Biochemist: What surface does this minibinder cover on its target, a YraN family protein from Anthocerotibacteraceae?

The target sequence is MTKLPAEQGQSAEVWLAEQLTQQGWQVLARRWHCRWGELDLVLLGEELVVFVEVKARRQVGIDGQGLLAITPAKQRKLIRTAGLFLASREELEQCACRFDVALVGIQEAGFYLHTYISGAFEVAY

The starting binder is MERDFIFLFRILRRRLRRFAKRNPGVFNRVEDLEKIPDEILEALDRGDDEAFRRAIRKHRGELPPDLVRVLRAVARRMRERRRRRRR

Predicted structure:
């Protein structure tokens, strides 16, 4: 009978993936893992690979920006993990990449997208 | 622009692909990127030649000699990239 936050986060990721697919994005992977970390959601657009960090919360206050911050240490892990993902797929060699953050709210009626930040941190330069 | 790790893994993949063609079964190109010790990857990313040499010496027993050759070539490439970006 107990719901765990990780289980709700997993459901939020599936829900968000469906929303983004309806907008024309192709989902390349969900919860892709290597020894350095995990990529919540990986999307492909027109020669752009987008890595989306998905945060799911039941109570989203007015200040979503604090919840969307990604520490420098986490950024380095995400970049390293994304680098391996890109290297594992030769067809993606020419693609640019971007790191996004999504805050998904959880209500009785289901999920909703509270905030989506494109380019949540600079990859370089 | 990409961070050095994304560039590093692309360079590693390209050079390891050529090595794997000449040596089938010795080192699987893509899956073996995870097997490179973190110390080596971090030294390559920073362009730190001293740290790179120390890490290679420390981990030599677990690295095929031809992989070490590839890693040294990549270290030179990463050094050159850092110099150009500082110009």

Structural biologist: It covers one face of a target helix and the neighbouring loops, a partly nonpolar surface flanked by charged residues. All structures and changes in binding here are computed, not measured.

Biochemist: Each round is compared with the best design so far, the reference. In E2Y/L33E/E42D, binder Glu2 starts out grazing target Ala124, Leu33 rests on target Leu84, and Glu42 pairs with target Arg80. Is the interaction likely to be reinforced?

Structural biologist: No, likely severely undermined, and no reliable binding pose emerges. A charge against nonpolar Leu84 or a shorter reach toward Arg80 could be responsible, but the substitutions cannot be separated.

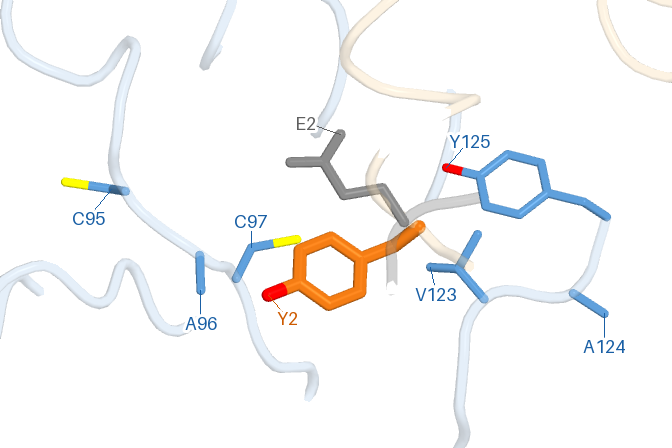
E2Y near target Cys97, Ala124 and Tyr125, with the old side chain gray, the new one orange and target residues blue. Dashes in these pictures mark polar contacts in a single prediction; the text goes by what most predictions agree on, which may be fewer bonds.

Biochemist: Binder Arg29 sits in a loop without lasting target contact. What is the impact of R29V on binding strength?

Structural biologist: Predicted strength is essentially unaffected, so the starting design remains the reference. Valine also stays clear of the target, which probably explains the tolerance, although binder Glu34 loses touch with target Cys34.

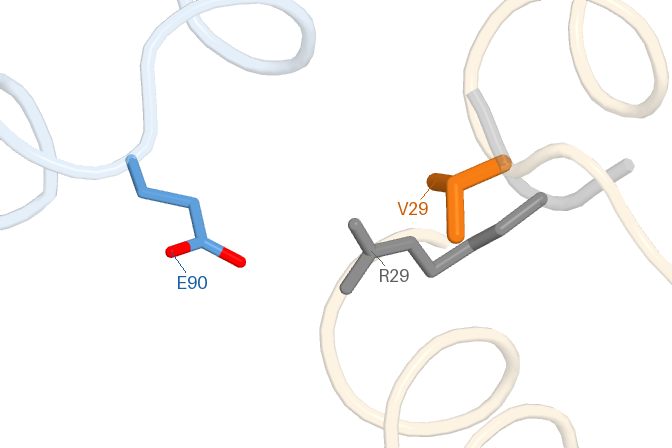
R29V, shown with target Glu90.

Biochemist: Binder Glu34, in helix 2, lies against target Cys34, Trp36 and Leu84 and makes backbone hydrogen bonds with Arg35. Binder Arg85 brushes target Tyr125. What outcome is expected for E34Q/R85Y?

Structural biologist: Likely improved, and this becomes the reference. Gln34 keeps the hydrogen bonds and packs against target Arg35, Trp36 and Leu84, while Tyr85 has no persistent contact. A neutral amide may suit that partly nonpolar patch better than a carboxylate, though neither substitution is tested alone.

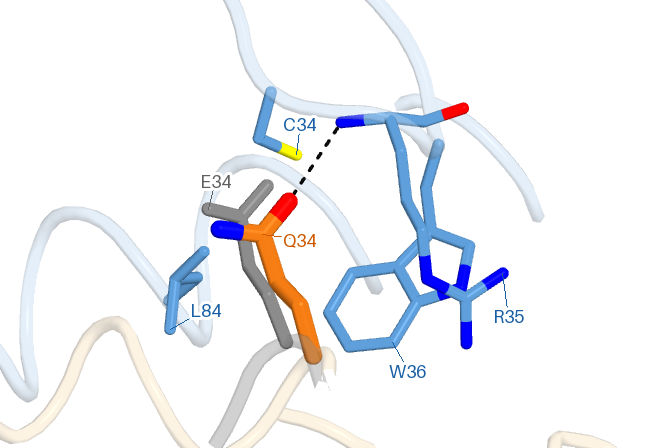
E34Q among target Cys34, Arg35, Trp36 and Leu84.

Biochemist: Imagine the reference with I6W/E42Q/Y85L. Binder Ile6, in helix 1, nestles among target Ile79, Gly83, Leu86, Phe99 and Val123. Binder Glu42 pairs with target Arg80, and Tyr85 is unengaged. How would affinity compare?

Structural biologist: Predicted affinity is far lower, with no dependable pose. Tryptophan may be too large for the isoleucine's hollow, and glutamine cannot keep the salt bridge.

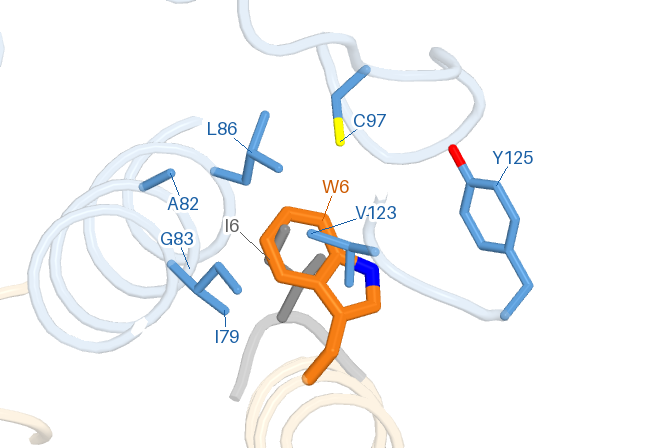
I6W with target Ile79, Gly83, Leu86 and Val123.

Biochemist: Binder Val30, in helix 2, touches target Ala87 and Ser88. Is V30K likely to reinforce the interaction?

Structural biologist: No, it likely undermines it. Lys30 retains only Ser88, and target Glu93 trades its salt bridge from binder Arg13 to Arg17. Compact valine probably fits against these small residues better than a long, charged chain.

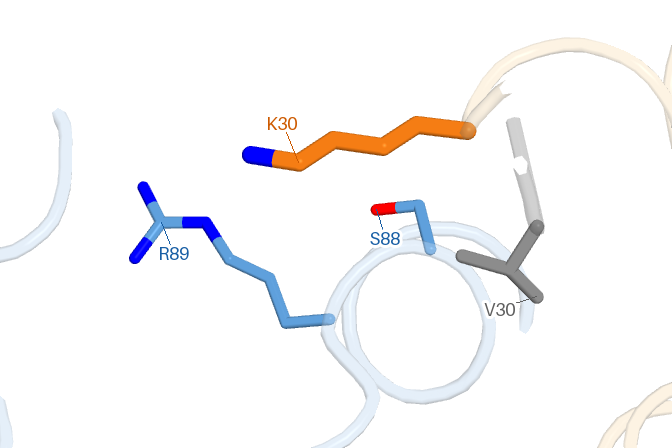
V30K near target Ser88 and Arg89, with the old binder laid onto the new pose.

Biochemist: I6T/R13Y changes binder Ile6 in its nonpolar hollow and Arg13, which lies over target Ala87 and pairs with Glu93. What happens to binding strength?

Structural biologist: It is predicted to decrease sharply, and the binder cannot be placed with confidence. Threonine brings a hydroxyl into greasy surroundings and tyrosine removes a complementary charge, so either could be costly.

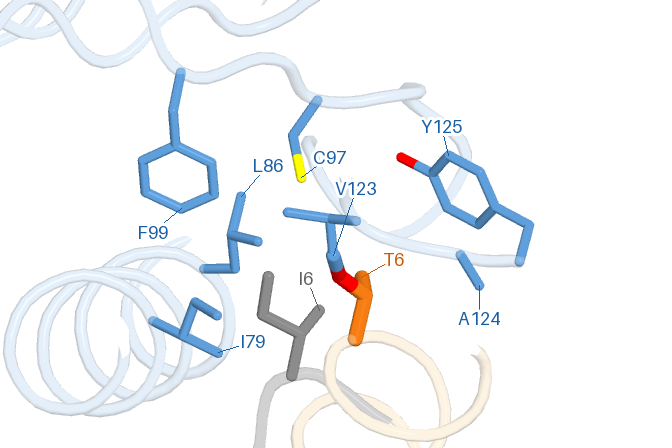
I6T with target Ile79, Leu86, Phe99 and Val123.

Biochemist: What is the expected outcome of V30Y/R81M? Binder Val30 meets target Ala87 and Ser88, while Arg81, in binder helix 5, leans on target Tyr125 and hydrogen-bonds to its backbone.

Structural biologist: Likely much impaired relative to the reference. Tyr30 touches only Ser88, and Met81 has no stable contact. The ring may fit poorly in valine's place, and methionine's side chain cannot donate the hydrogen bond.

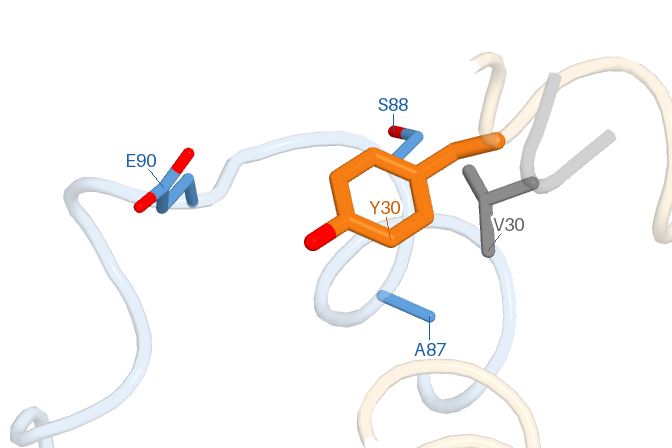
V30Y beside target Ala87, Ser88 and Glu90.

Biochemist: Suppose only that binder arginine on target Tyr125 changes, as R81Y. How would affinity compare?

Structural biologist: Modelled affinity is lower than the reference's. Tyr81 does not hold on to the target, and binder Ile6 loses contact with target Ile79. Arginine's reach and hydrogen bonding seem useful here, since neither replacement keeps the contact.

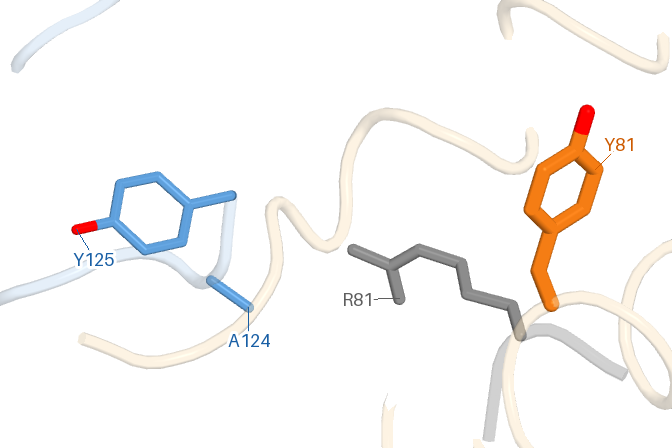
R81Y with target Ala124 and Tyr125.

Biochemist: Binder Phe5 rests on target Arg80, Lys21 has no regular partner, and Leu33 meets target Leu84. Is F5Y/K21R/L33I likely to reinforce the interaction?

Structural biologist: Yes, likely reinforced, and all three enter the reference. Tyr5 packs against target Ile79 and Arg80 and hydrogen-bonds to the latter. Ile33 keeps Leu84, and Arg21 stays unengaged. Adding a hydroxyl while preserving the ring is a plausible explanation, but its share is not isolated.

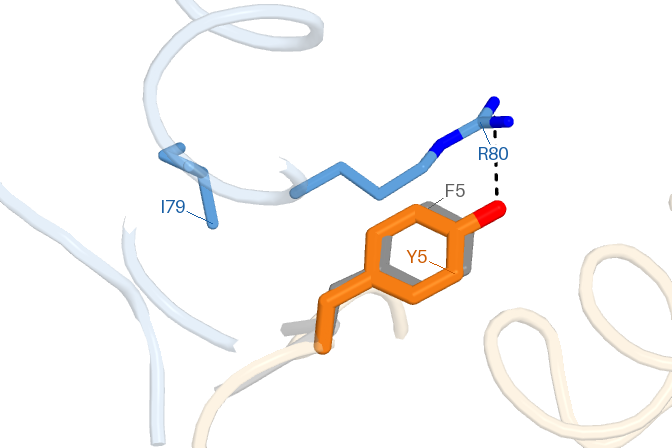
F5Y beside target Ile79 and Arg80.

Biochemist: In this reference, binder Val30 still contacts target Ala87 and Ser88. What impact does V30K have now?

Structural biologist: Computed binding strength decreases greatly. Lys30 holds neither residue, and target Glu93 again switches from binder Arg13 to Arg17. Losing valine's close fit may disturb the neighbouring charge pairs too.

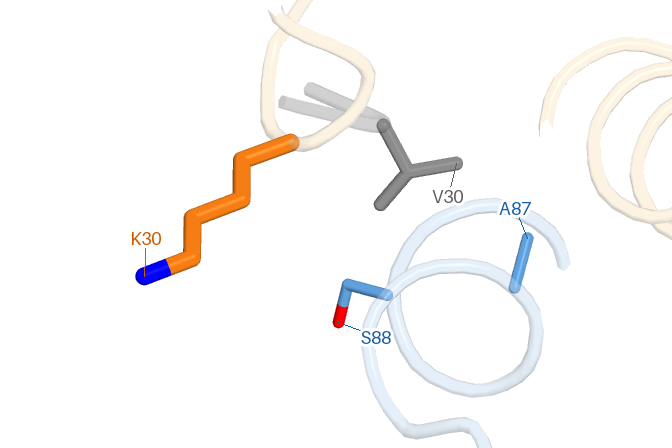
V30K with target Ala87 and Ser88.

Biochemist: Binder Ile6 touches target Ile79, Leu86 and Val123, and binder Arg13 contacts target Ala87, Glu90 and Glu93. Asp38, in binder helix 3, pairs with target Arg35 and hydrogen-bonds to Trp36. What should I expect from I6M/R13K/D38E?

Structural biologist: Binding is likely much impaired, with no trustworthy pose. Each substitution preserves charge or nonpolar character, which suggests that exact shape and length matter at one or more of these positions.

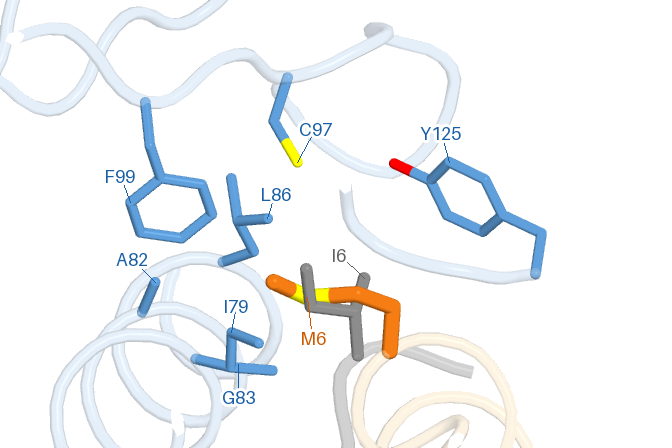
I6M among target Ile79, Gly83, Leu86 and Phe99.

Biochemist: Picture R3W/R10L/L41K. Binder Arg3 lies against the similarly charged target Arg76, Arg10 hydrogen-bonds to the target backbone at Leu92 and Cys95, and binder Leu41 covers target Trp36. How would affinity compare?

Structural biologist: Expected affinity is far lower, and the pose is uncertain. Leucine cannot make arginine's side-chain hydrogen bonds, and lysine puts charge into a nonpolar contact. Those costs may outweigh any relief from repulsion.

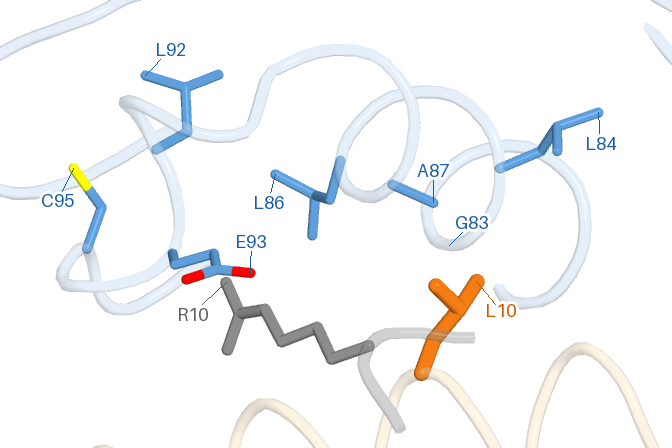
R10L near target Leu86, Ala87, Leu92 and Cys95.

Biochemist: Binder Arg13 rests on target Ala87 and Glu90 and pairs with Glu93, while binder Leu41 sits on target Trp36. Is R13H/L41F likely to reinforce the interaction?

Structural biologist: No, likely heavily undermined, leaving no convincing pose to inspect. Histidine is shorter and mostly neutral, so it probably forfeits the salt bridge, and phenylalanine might crowd Trp36.

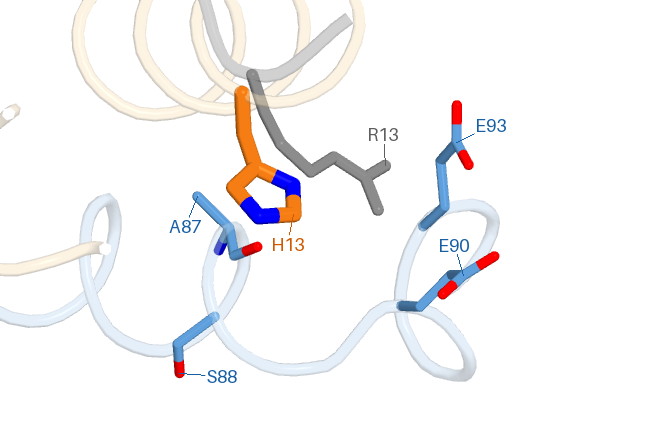
R13H with target Ala87, Glu90 and Glu93.

Biochemist: Binder Phe7, early in helix 1, has no sustained target contact. How does F7P affect binding strength?

Structural biologist: Predicted strength increases, and Pro7 joins the reference. It packs against target Ala124 and Tyr125. Binder Arg3 gains hydrogen bonds to target Gln75 and the Glu122 backbone, and binder Ile6 reaches target Gly83. Proline usually disrupts helices but is often tolerated in their first turn, where its rigidity may help position neighbouring residues.

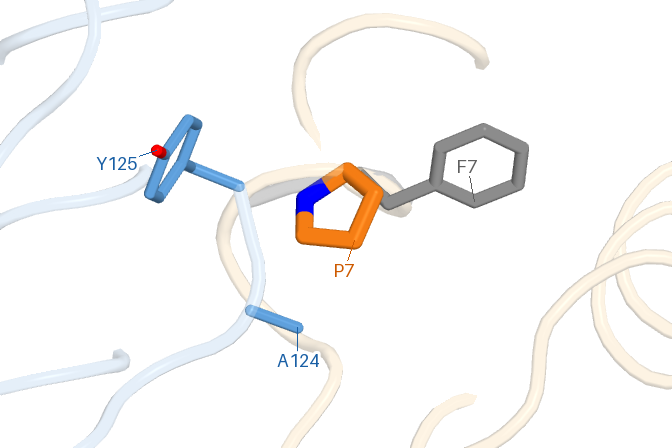
F7P beside target Ala124 and Tyr125.

Biochemist: Binder Arg13 now pairs with target Glu90 while covering Ala87, and binder Asp38 still engages target Arg35 and Trp36. What is expected of R13E/D38S?

Structural biologist: Likely far weaker binding than the reference, without a reliable pose. Glutamate would face a like charge, and serine cannot form the salt bridge to Arg35, so both may contribute.

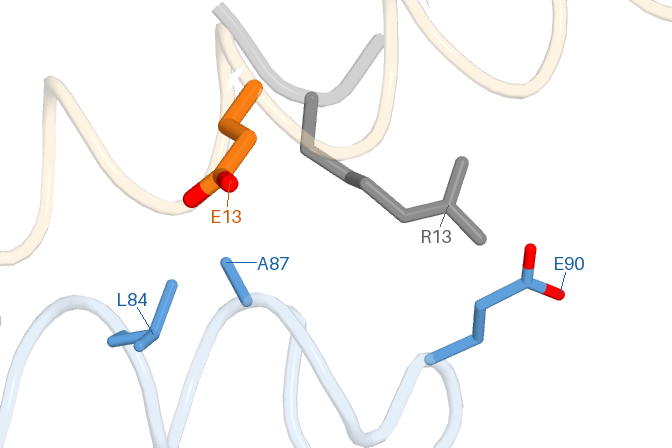
R13E near target Leu84, Ala87 and Glu90, with the variant laid onto the earlier design's pose.

Biochemist: Consider M1G/D4Y/V30K. Binder Met1 is unengaged, Asp4 skims target Ala124, and Val30 meets target Ala87 and Ser88. How would affinity compare?

Structural biologist: Predicted affinity is much lower. The pose shifts, with Tyr4 touching target Glu122 and Val123 and forming a backbone-to-backbone hydrogen bond with Cys97. Gly1 and Lys30 lack stable contacts, and binder Arg3 loses its bond to Glu122. V30K is the likely liability, given its effect alone, and the new contacts do not compensate.

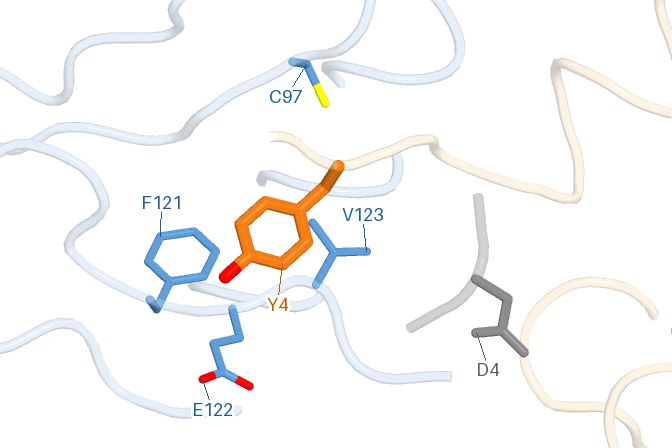
D4Y near target Cys97, Glu122 and Val123, with the old binder laid onto the new pose.

Biochemist: Which design is best overall?

Structural biologist: The one carrying F5Y/F7P/K21R/L33I/E34Q/R85Y. It is predicted to bind far better than the start, and its modelled interface is confident.

Its sequence is MERDYIPLFRILRRRLRRFARRNPGVFNRVEDIQKIPDEILEALDRGDDEAFRRAIRKHRGELPPDLVRVLRAVARRMRERRRRYRR

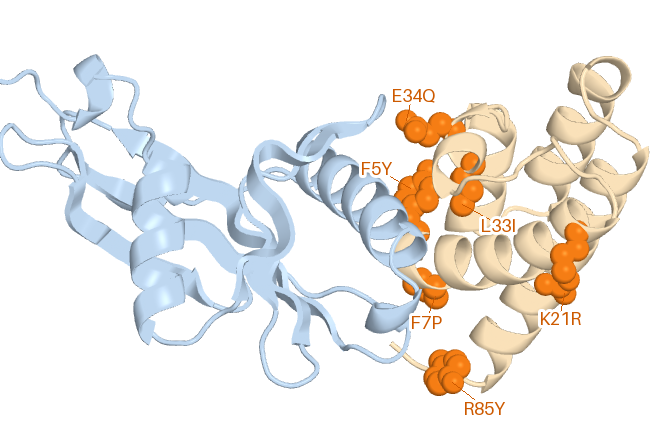
The whole final complex, with the target pale blue, the binder pale orange and side chains that differ from the start as orange spheres.

Biochemist: So what does this target want from a binder?

Structural biologist: The predictions favor close nonpolar packing along the target helix from Ile79 to Ser88, supplied by binder Ile6, Phe9, Val30 and Ile33, with binder Leu41 on target Trp36. They also favor proline at binder position 7 against the target's tail, a hydrogen-bonding aromatic at 5 and a neutral amide at 34, though the last two arrive with other substitutions.

Around that core, they favor complementary polar groups. Binder Arg13, Arg14 and Arg17 face target Glu90 and Glu93, binder Asp38 and Glu42 pair with target Arg35 and Arg80, and binder Arg10 donates hydrogen bonds to the target backbone.

The clearest things to avoid in the binder are lysine at 30 and tyrosine at 81, although Arg81 is not among the final design's contacts. Reshaping Ile6, replacing Arg13 or putting charge at 33 or 41 also looks unfavorable, but that evidence comes only from combined substitutions.